Student: Here are the sequences.

The target, a putative restriction endonuclease domain-containing protein from Nocardiopsis kunsanensis: MRSLRTVTVRIPDSEDRYVPDLAVVPTAVARSEVWLRSAEDLELAVEAVSSSSALHDWKARIKGYARAGVPLYLVTDPSKGGIALFSVPEGGKYQTVERAVPGASVHLGAPFALGIEAAALLQ

The starting minibinder: LEGLSPEERERVRRRREREHREKMRRLRRLIRLLAEASDEPIRANLTQPEGGTTSYTLTRGKVEEL

Here is the predicted structure of the unmutated complex.
Amino acid sequence: MRSLRTVTVRIPDSEDRYVPDLAVVPTAVARSEVWLRSAEDLELAVEAVSSSSALHDWKARIKGYARAGVPLYLVTDPSKGGIALFSVPEGGKYQTVERAVPGASVHLGAPFALGIEAAALLQ
Amino acid sequence: LEGLSPEERERVRRRREREHREKMRRLRRLIRLLAEASDEPIRANLTQPEGGTTSYTLTRGKVEEL
């Protein structure tokens, strides 16, 4: 049984699937094969982009994660020197975005209650 | 990579490997920050360069690989 190999986010009404670089779920959910069928249990998805990543792919990913209802989506871009935290997925769109460069922080709400200074994820 | 010499292909491969290692290092740092903030057990799955996944249990500053 391959219950913990990959967290795949299926996009509603689409054949699109995304595998985030880092996925955070509650431990009880992570044991069950059921959570592989739904993104509703995913608390945080993180993507680290390369300098030449296609902008179109990231725009599509942002919309996809919002449609899937992923509460927190964090994008880091070391080549451009910034991070962005997307939150409050409603109506297929994230309603909030918080951006930071080194010297500034983004703030993960519940369940983490954590401020992350951008240099920690860029350097 | 049809227009690249063997030496150029090797340089590209080494650069990609360094970029992947740096990416993993930064993501592992994020895992540690999340562990320090977590009051409840949570699971983090990190996808490796070749598609494999490493799972961690995070709580109160502890990171345990499964």
């Amino acid at each position: 049984m391959r219950s913990l190999r990959t967290v795949t986010v299926r996009i509603p009404d689409s054949e699109d699937r995304y595998v985030p670089d880092l996925a955070v779920v509650p431990t009880a959910v992570a044991r069950s094969e059921v959570w592989l069928r739904s993104a509703e249990d995913l608390e945080l998805a993180v993507e680290a982009v390369s300098s030449s990543s296609a902008l179109h792919d990231w725009k599509a990913r942002i919309k996809g994660y919002a449609r899937a209802g992923v509460p927190l989506y964090l994008v880091t871009d070391p080549s451009k020197g910034g991070i962005a935290l997307f939150s409050v997925p409603e109506g297929g769109k994230y309603q909030t975005v918080e951006r930071a460069v080194p010297g500034a922080s983004v703030h993960l709400g519940a369940p983490f209650a954590l401020g992350i200074e951008a240099a920690a994820l860029l350097q | 990579l049809e227009g690249l010499s063997p030496e150029e292909r090797e340089r590209v491969r080494r650069r990609r490997e360094r970029e992947h290692r740096e990416k993993m290092r930064r993501l592992r740092r994020l895992i540690r920050l999340l562990a320090e903030a977590s009051d409840e057990p949570i699971r983090a799955n990190l996808t490796q360069p070749e598609g494999g996944t490493t799972s961690y249990t995070l709580t109160r500053g502890k990171v345990e690989e499964l």

Where do they meet?

Tutor: The binder's helix covers a hydrophobic patch including target L22, L44, V46 and F112, while its first strand pairs with target D21 to V25. Structures and outcomes alike come from a prediction model, without lab measurement. Each trial mutates the reference, the best binder so far.

Student: After K23→M/L27→E/G51→I, does binding go down?

Tutor: Yes, predicted binding goes down. Binder K23, in the helix, loses its salt bridge to target D21, and E27 brings a like charge near that aspartate. Both plausibly hurt, while I51 finds no steady contact.

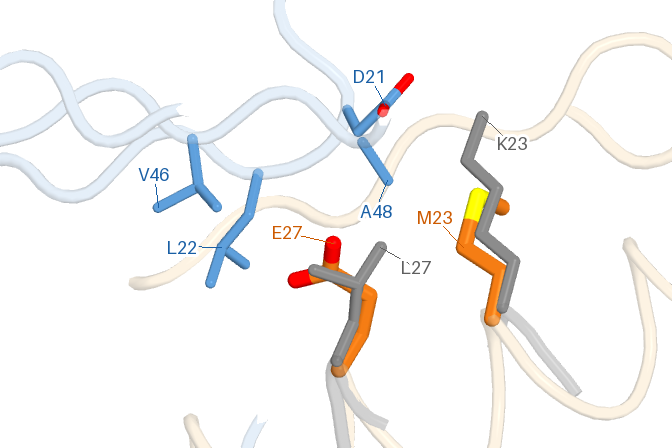
K23→M/L27→E near target D21 and A48, with old side chains gray, new ones orange and target residues blue. Here and below, any dashes link polar atoms that lie close in one sampled model; some don't hold up in repeat predictions, and the text doesn't count them.

Student: Would R43→L compromise the hold?

Tutor: Unlikely; the predicted hold stays level. This strand position keeps its backbone hydrogen bond to target V25, while its side chain trades contact with V25 for target W35.

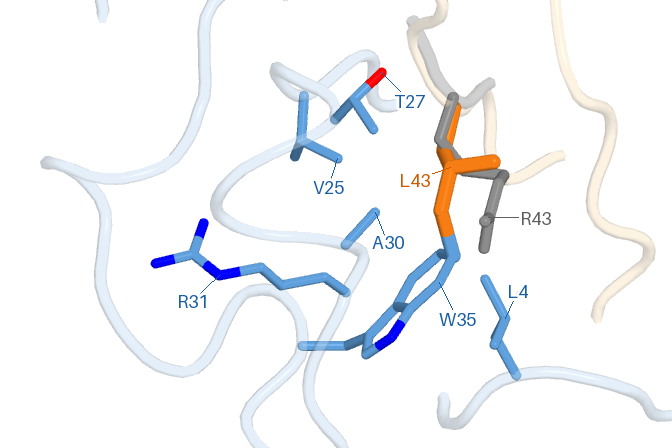
R43→L beside target V25, A30 and W35.

Student: Is R29→L/R43→S tighter or looser?

Tutor: Neither; predicted affinity roughly matches the reference. In the helix, L29 still touches target A120 but loses arginine's hydrogen bonds. S43 keeps only the backbone pairing, so both arginines look dispensable.

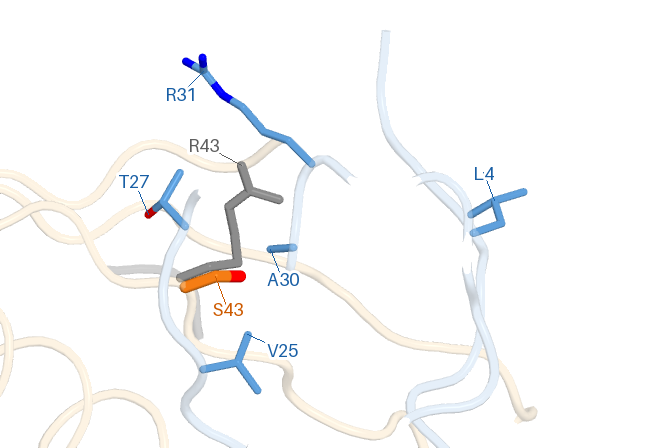
R43→S beside target V25 and A30.

Student: After R25→K/L46→I, does binding drop?

Tutor: No, it is predicted to stay level. Binder K25 loses a hydrogen bond to target Q123, and I46 only grazes target L22, apparently at little cost.

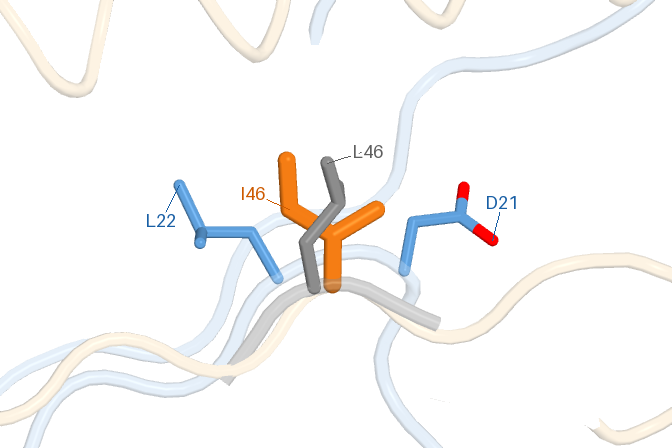
L46→I beside target D21 and L22.

Student: Would L34→Q/S55→Y weaken the hold?

Tutor: Yes, it is predicted to weaken greatly, leaving no reliable pose. Binder L34 normally rests against target L44 and F112, whereas S55 hardly reaches the target. I suspect polar glutamine on that oily patch, though the mutations aren't separated.

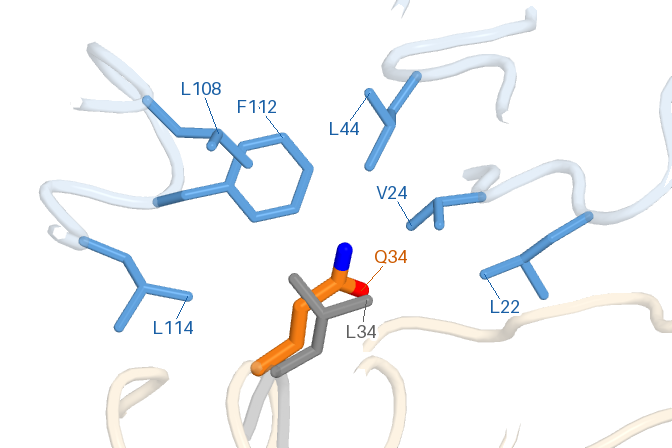
L34→Q among target L44, L108 and F112.

Student: Is L34→Y/L46→Y/L66→F tighter or looser?

Tutor: Much looser, by prediction. Y34 reaches target V24 and L108 and hydrogen-bonds to E43, but both it and binder I42 lose target F112. Y46 leaves target L22, and F66 makes no lasting contact. The rings may be too bulky for this fit.

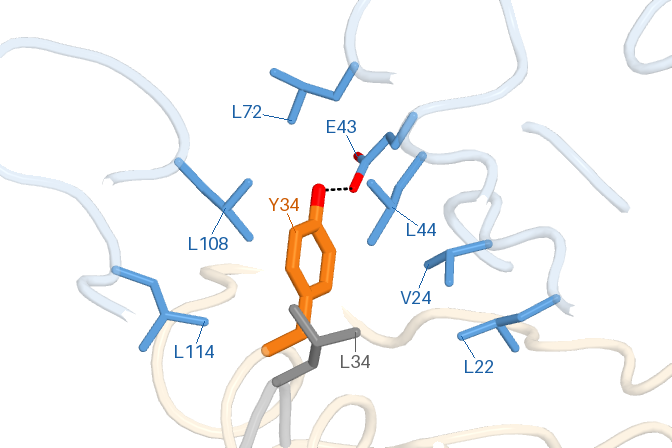
L34→Y among target V24, E43 and L44.

Student: After I31→V/L34→Q/L46→K, does binding fall?

Tutor: Yes, predicted binding falls sharply, and the model cannot place the binder confidently. Binder I31 and L46 both cover target L22, so shrinking one, charging the other and making position 34 polar probably dismantles the hydrophobic core.

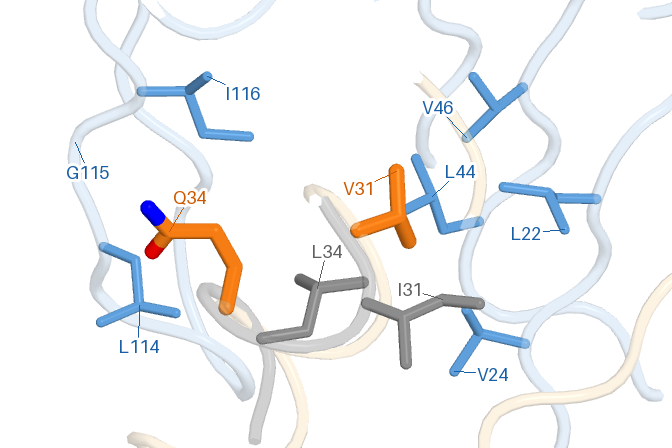
I31→V/L34→Q near target L22 and L44.

Student: Would S55→N compromise the hold?

Tutor: Unlikely; the computed hold stays about the same. This second-strand position is peripheral, with serine brushing target L4 and asparagine brushing R5.

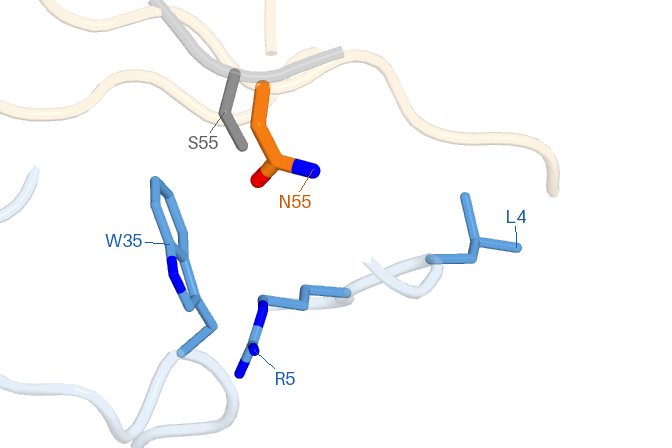
S55→N near target L4 and R5.

Student: Is L33→D/N45→T tighter or looser?

Tutor: Neither, in the prediction. Binder L33 only skirts the hydrophobic patch, which may explain why aspartate is tolerated against target L114. T45 preserves asparagine's contact with target V7 and backbone pairing with A23.

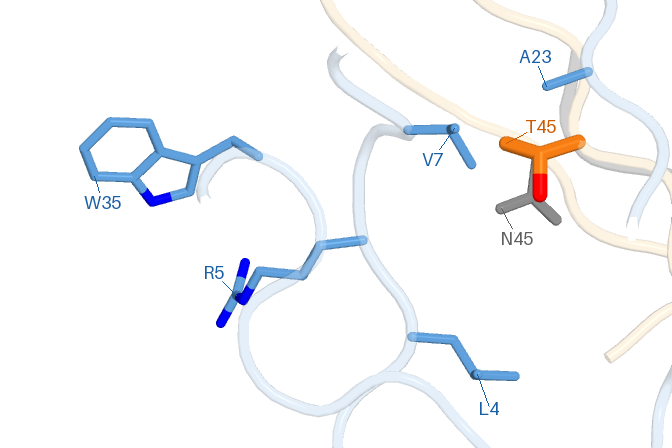
N45→T beside target V7 and A23.

Student: After N45→F/E50→D, does binding go down?

Tutor: No, predicted binding goes up, and this becomes the reference. F45 keeps the same contacts but offers target V7 a larger nonpolar surface. In the loop, D50 gains a salt bridge to target R2, and binder G51 and T53 form backbone bonds to target T6 and S3. Either mutation could be responsible.

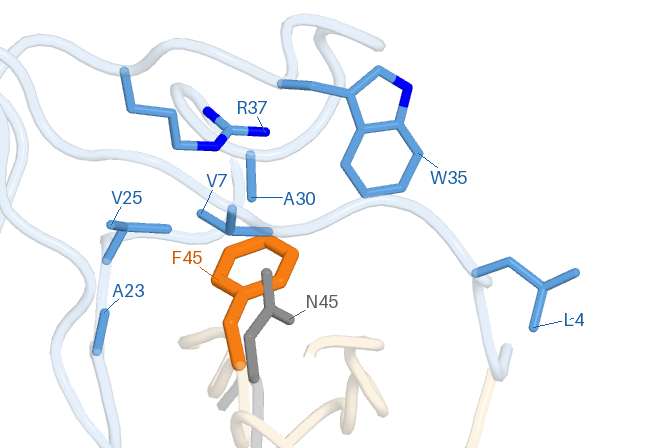
N45→F near target V7, A23 and V25.

Student: Would I42→F loosen the hold?

Tutor: Unlikely; the predicted hold tightens, so F42 is carried forward. Isoleucine, in the first strand, touches target V24 and F112. The ring keeps both and adds V25, P26, E43 and P111, apparently filling spare room.

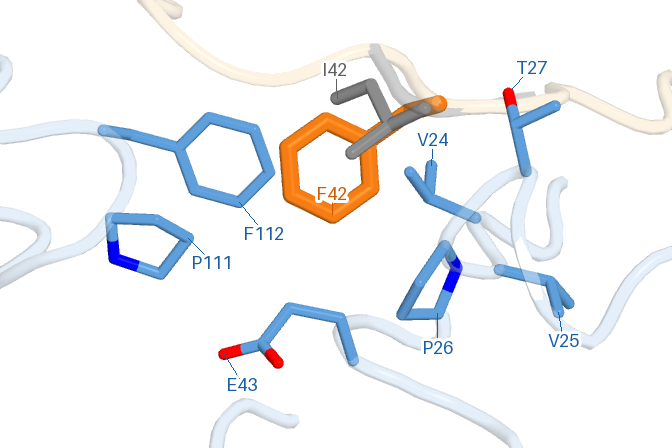
I42→F among target V24, P26, P111 and F112.

Student: Is R43→I/F45→I tighter or looser?

Tutor: Neither; modelled affinity is about unchanged. I43 retains arginine's contacts. In this reference F45 also reaches target V25 and R37, which I45 gives up while keeping V7, so the ring seems optional.

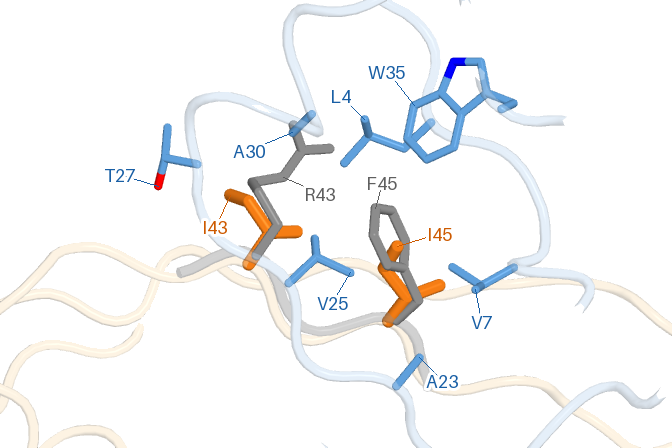
R43→I/F45→I near target V7, V25 and A30.

Student: After R29→N/L34→N, does binding drop?

Tutor: Yes, predicted binding drops steeply. N29 nearly lets go of target A120, and N34 keeps target F112 but loses L44. Since position 29 tolerates leucine without hydrogen bonds, the polar residue at 34 is the likelier cause.

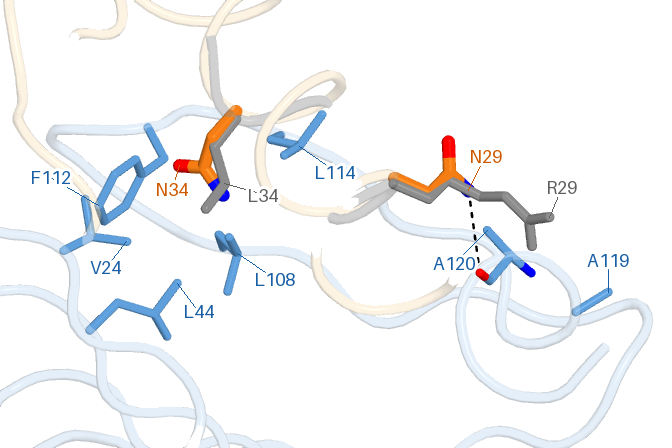
R29→N/L34→N near target L44, F112 and A120.

Student: Would R43→E compromise the hold?

Tutor: Unlikely; the predicted hold stays level despite the reversed charge. E43 loses contact with target T27 but keeps A30 and the backbone bond to V25.

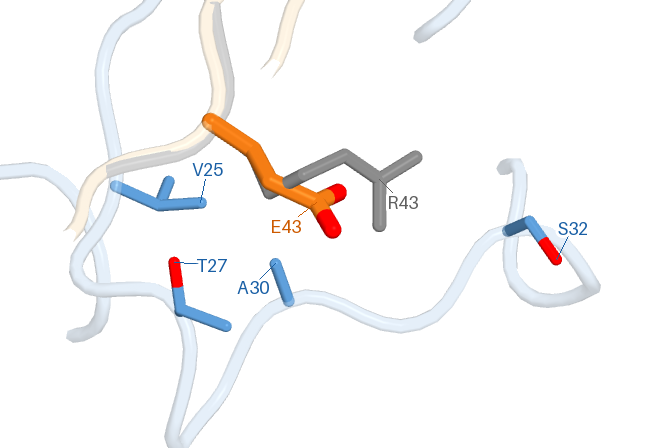
R43→E beside target V25, T27 and A30.

Student: Is K23→H/L27→R/F42→T tighter or looser?

Tutor: Looser, as modelled. H23 loses the salt bridge to target D21, although R27 supplies another. T42 hydrogen-bonds to target V25's backbone but abandons all the ring's packing, probably the larger loss.

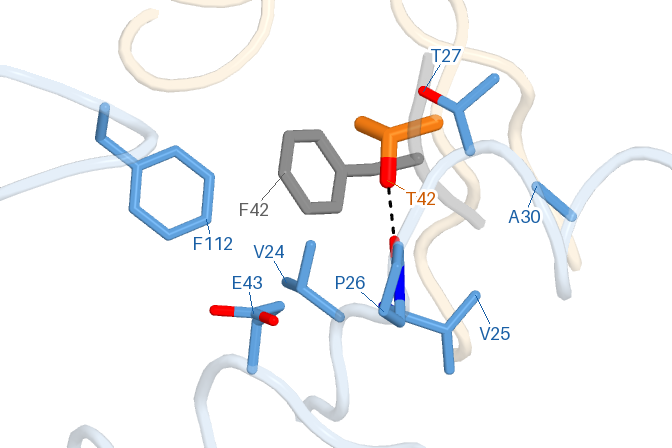
F42→T beside target V24, V25 and F112.

Student: After T53→V, does binding fall?

Tutor: No, predicted binding stays level. In the second strand, T53 hydrogen-bonds to target S3, R5 and V7, while valine merely touches T6. The contacts don't explain why that costs so little.

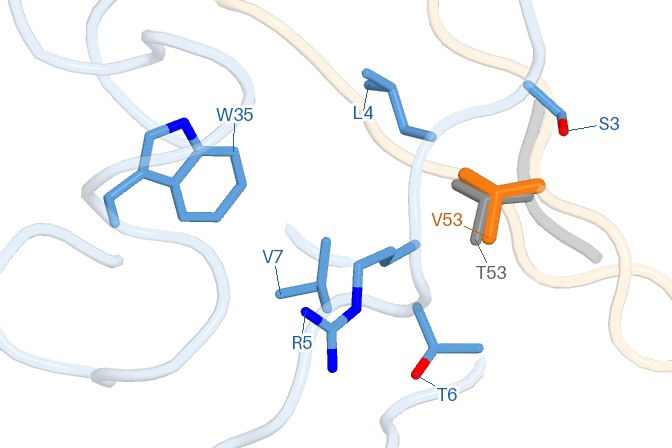
T53→V beside target S3 to V7.

Student: Would R15→Q/S38→I/R43→Y weaken the hold?

Tutor: Unlikely; the predicted hold tightens, making this the reference. Q15 loses a hydrogen bond to target S51. I38, in a loop, meets target F112 as serine does, and Y43 keeps arginine's contacts with V25, T27 and A30. More nonpolar surface may help, but no mutation is isolated.

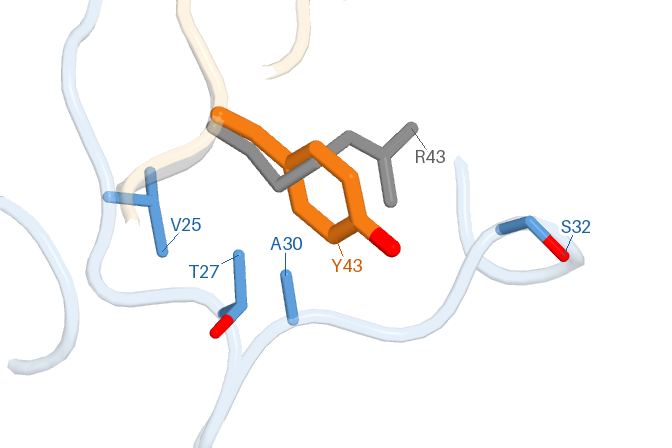
R43→Y beside target V25, T27 and A30.

Student: Which design is best overall?

Tutor: That one, predicted to bind far better than the start. It carries R15→Q/S38→I/I42→F/R43→Y/N45→F/E50→D.

Its sequence: LEGLSPEERERVRRQREREHREKMRRLRRLIRLLAEAIDEPFYAFLTQPDGGTTSYTLTRGKVEEL

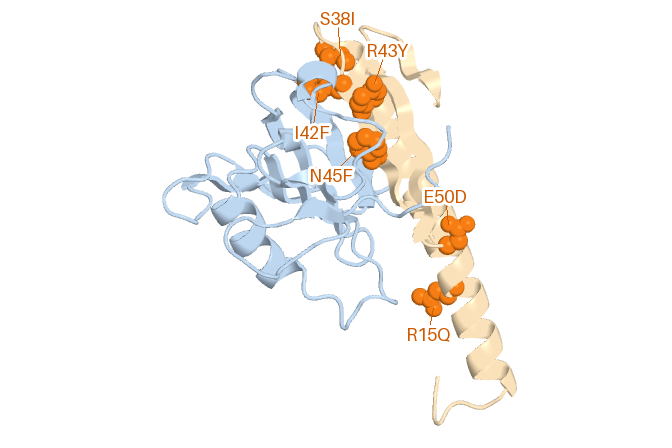
The final complex, with the target pale blue, the binder pale orange and mutated side chains as orange spheres.

Student: What does this target want from a binder?

Tutor: The predictions favor a hydrophobic helix face, with binder L30, I31 and L34 covering target L22, V46, L44 and F112. Keep leucine at 34: every variant with a polar or aromatic residue there fares far worse, though always alongside other mutations.

They also favor backbone pairing through binder positions 43, 45 and 47, where 43 and 45 accept varied side chains. Phenylalanine at 42, between target V24, P111 and F112, is the clearest single gain, so avoid small polar residues there. Keep a positive charge such as K23 near target D21, and avoid acids beside it. Binder I38 and D50 belong to improved variants, but their own contributions remain uncertain.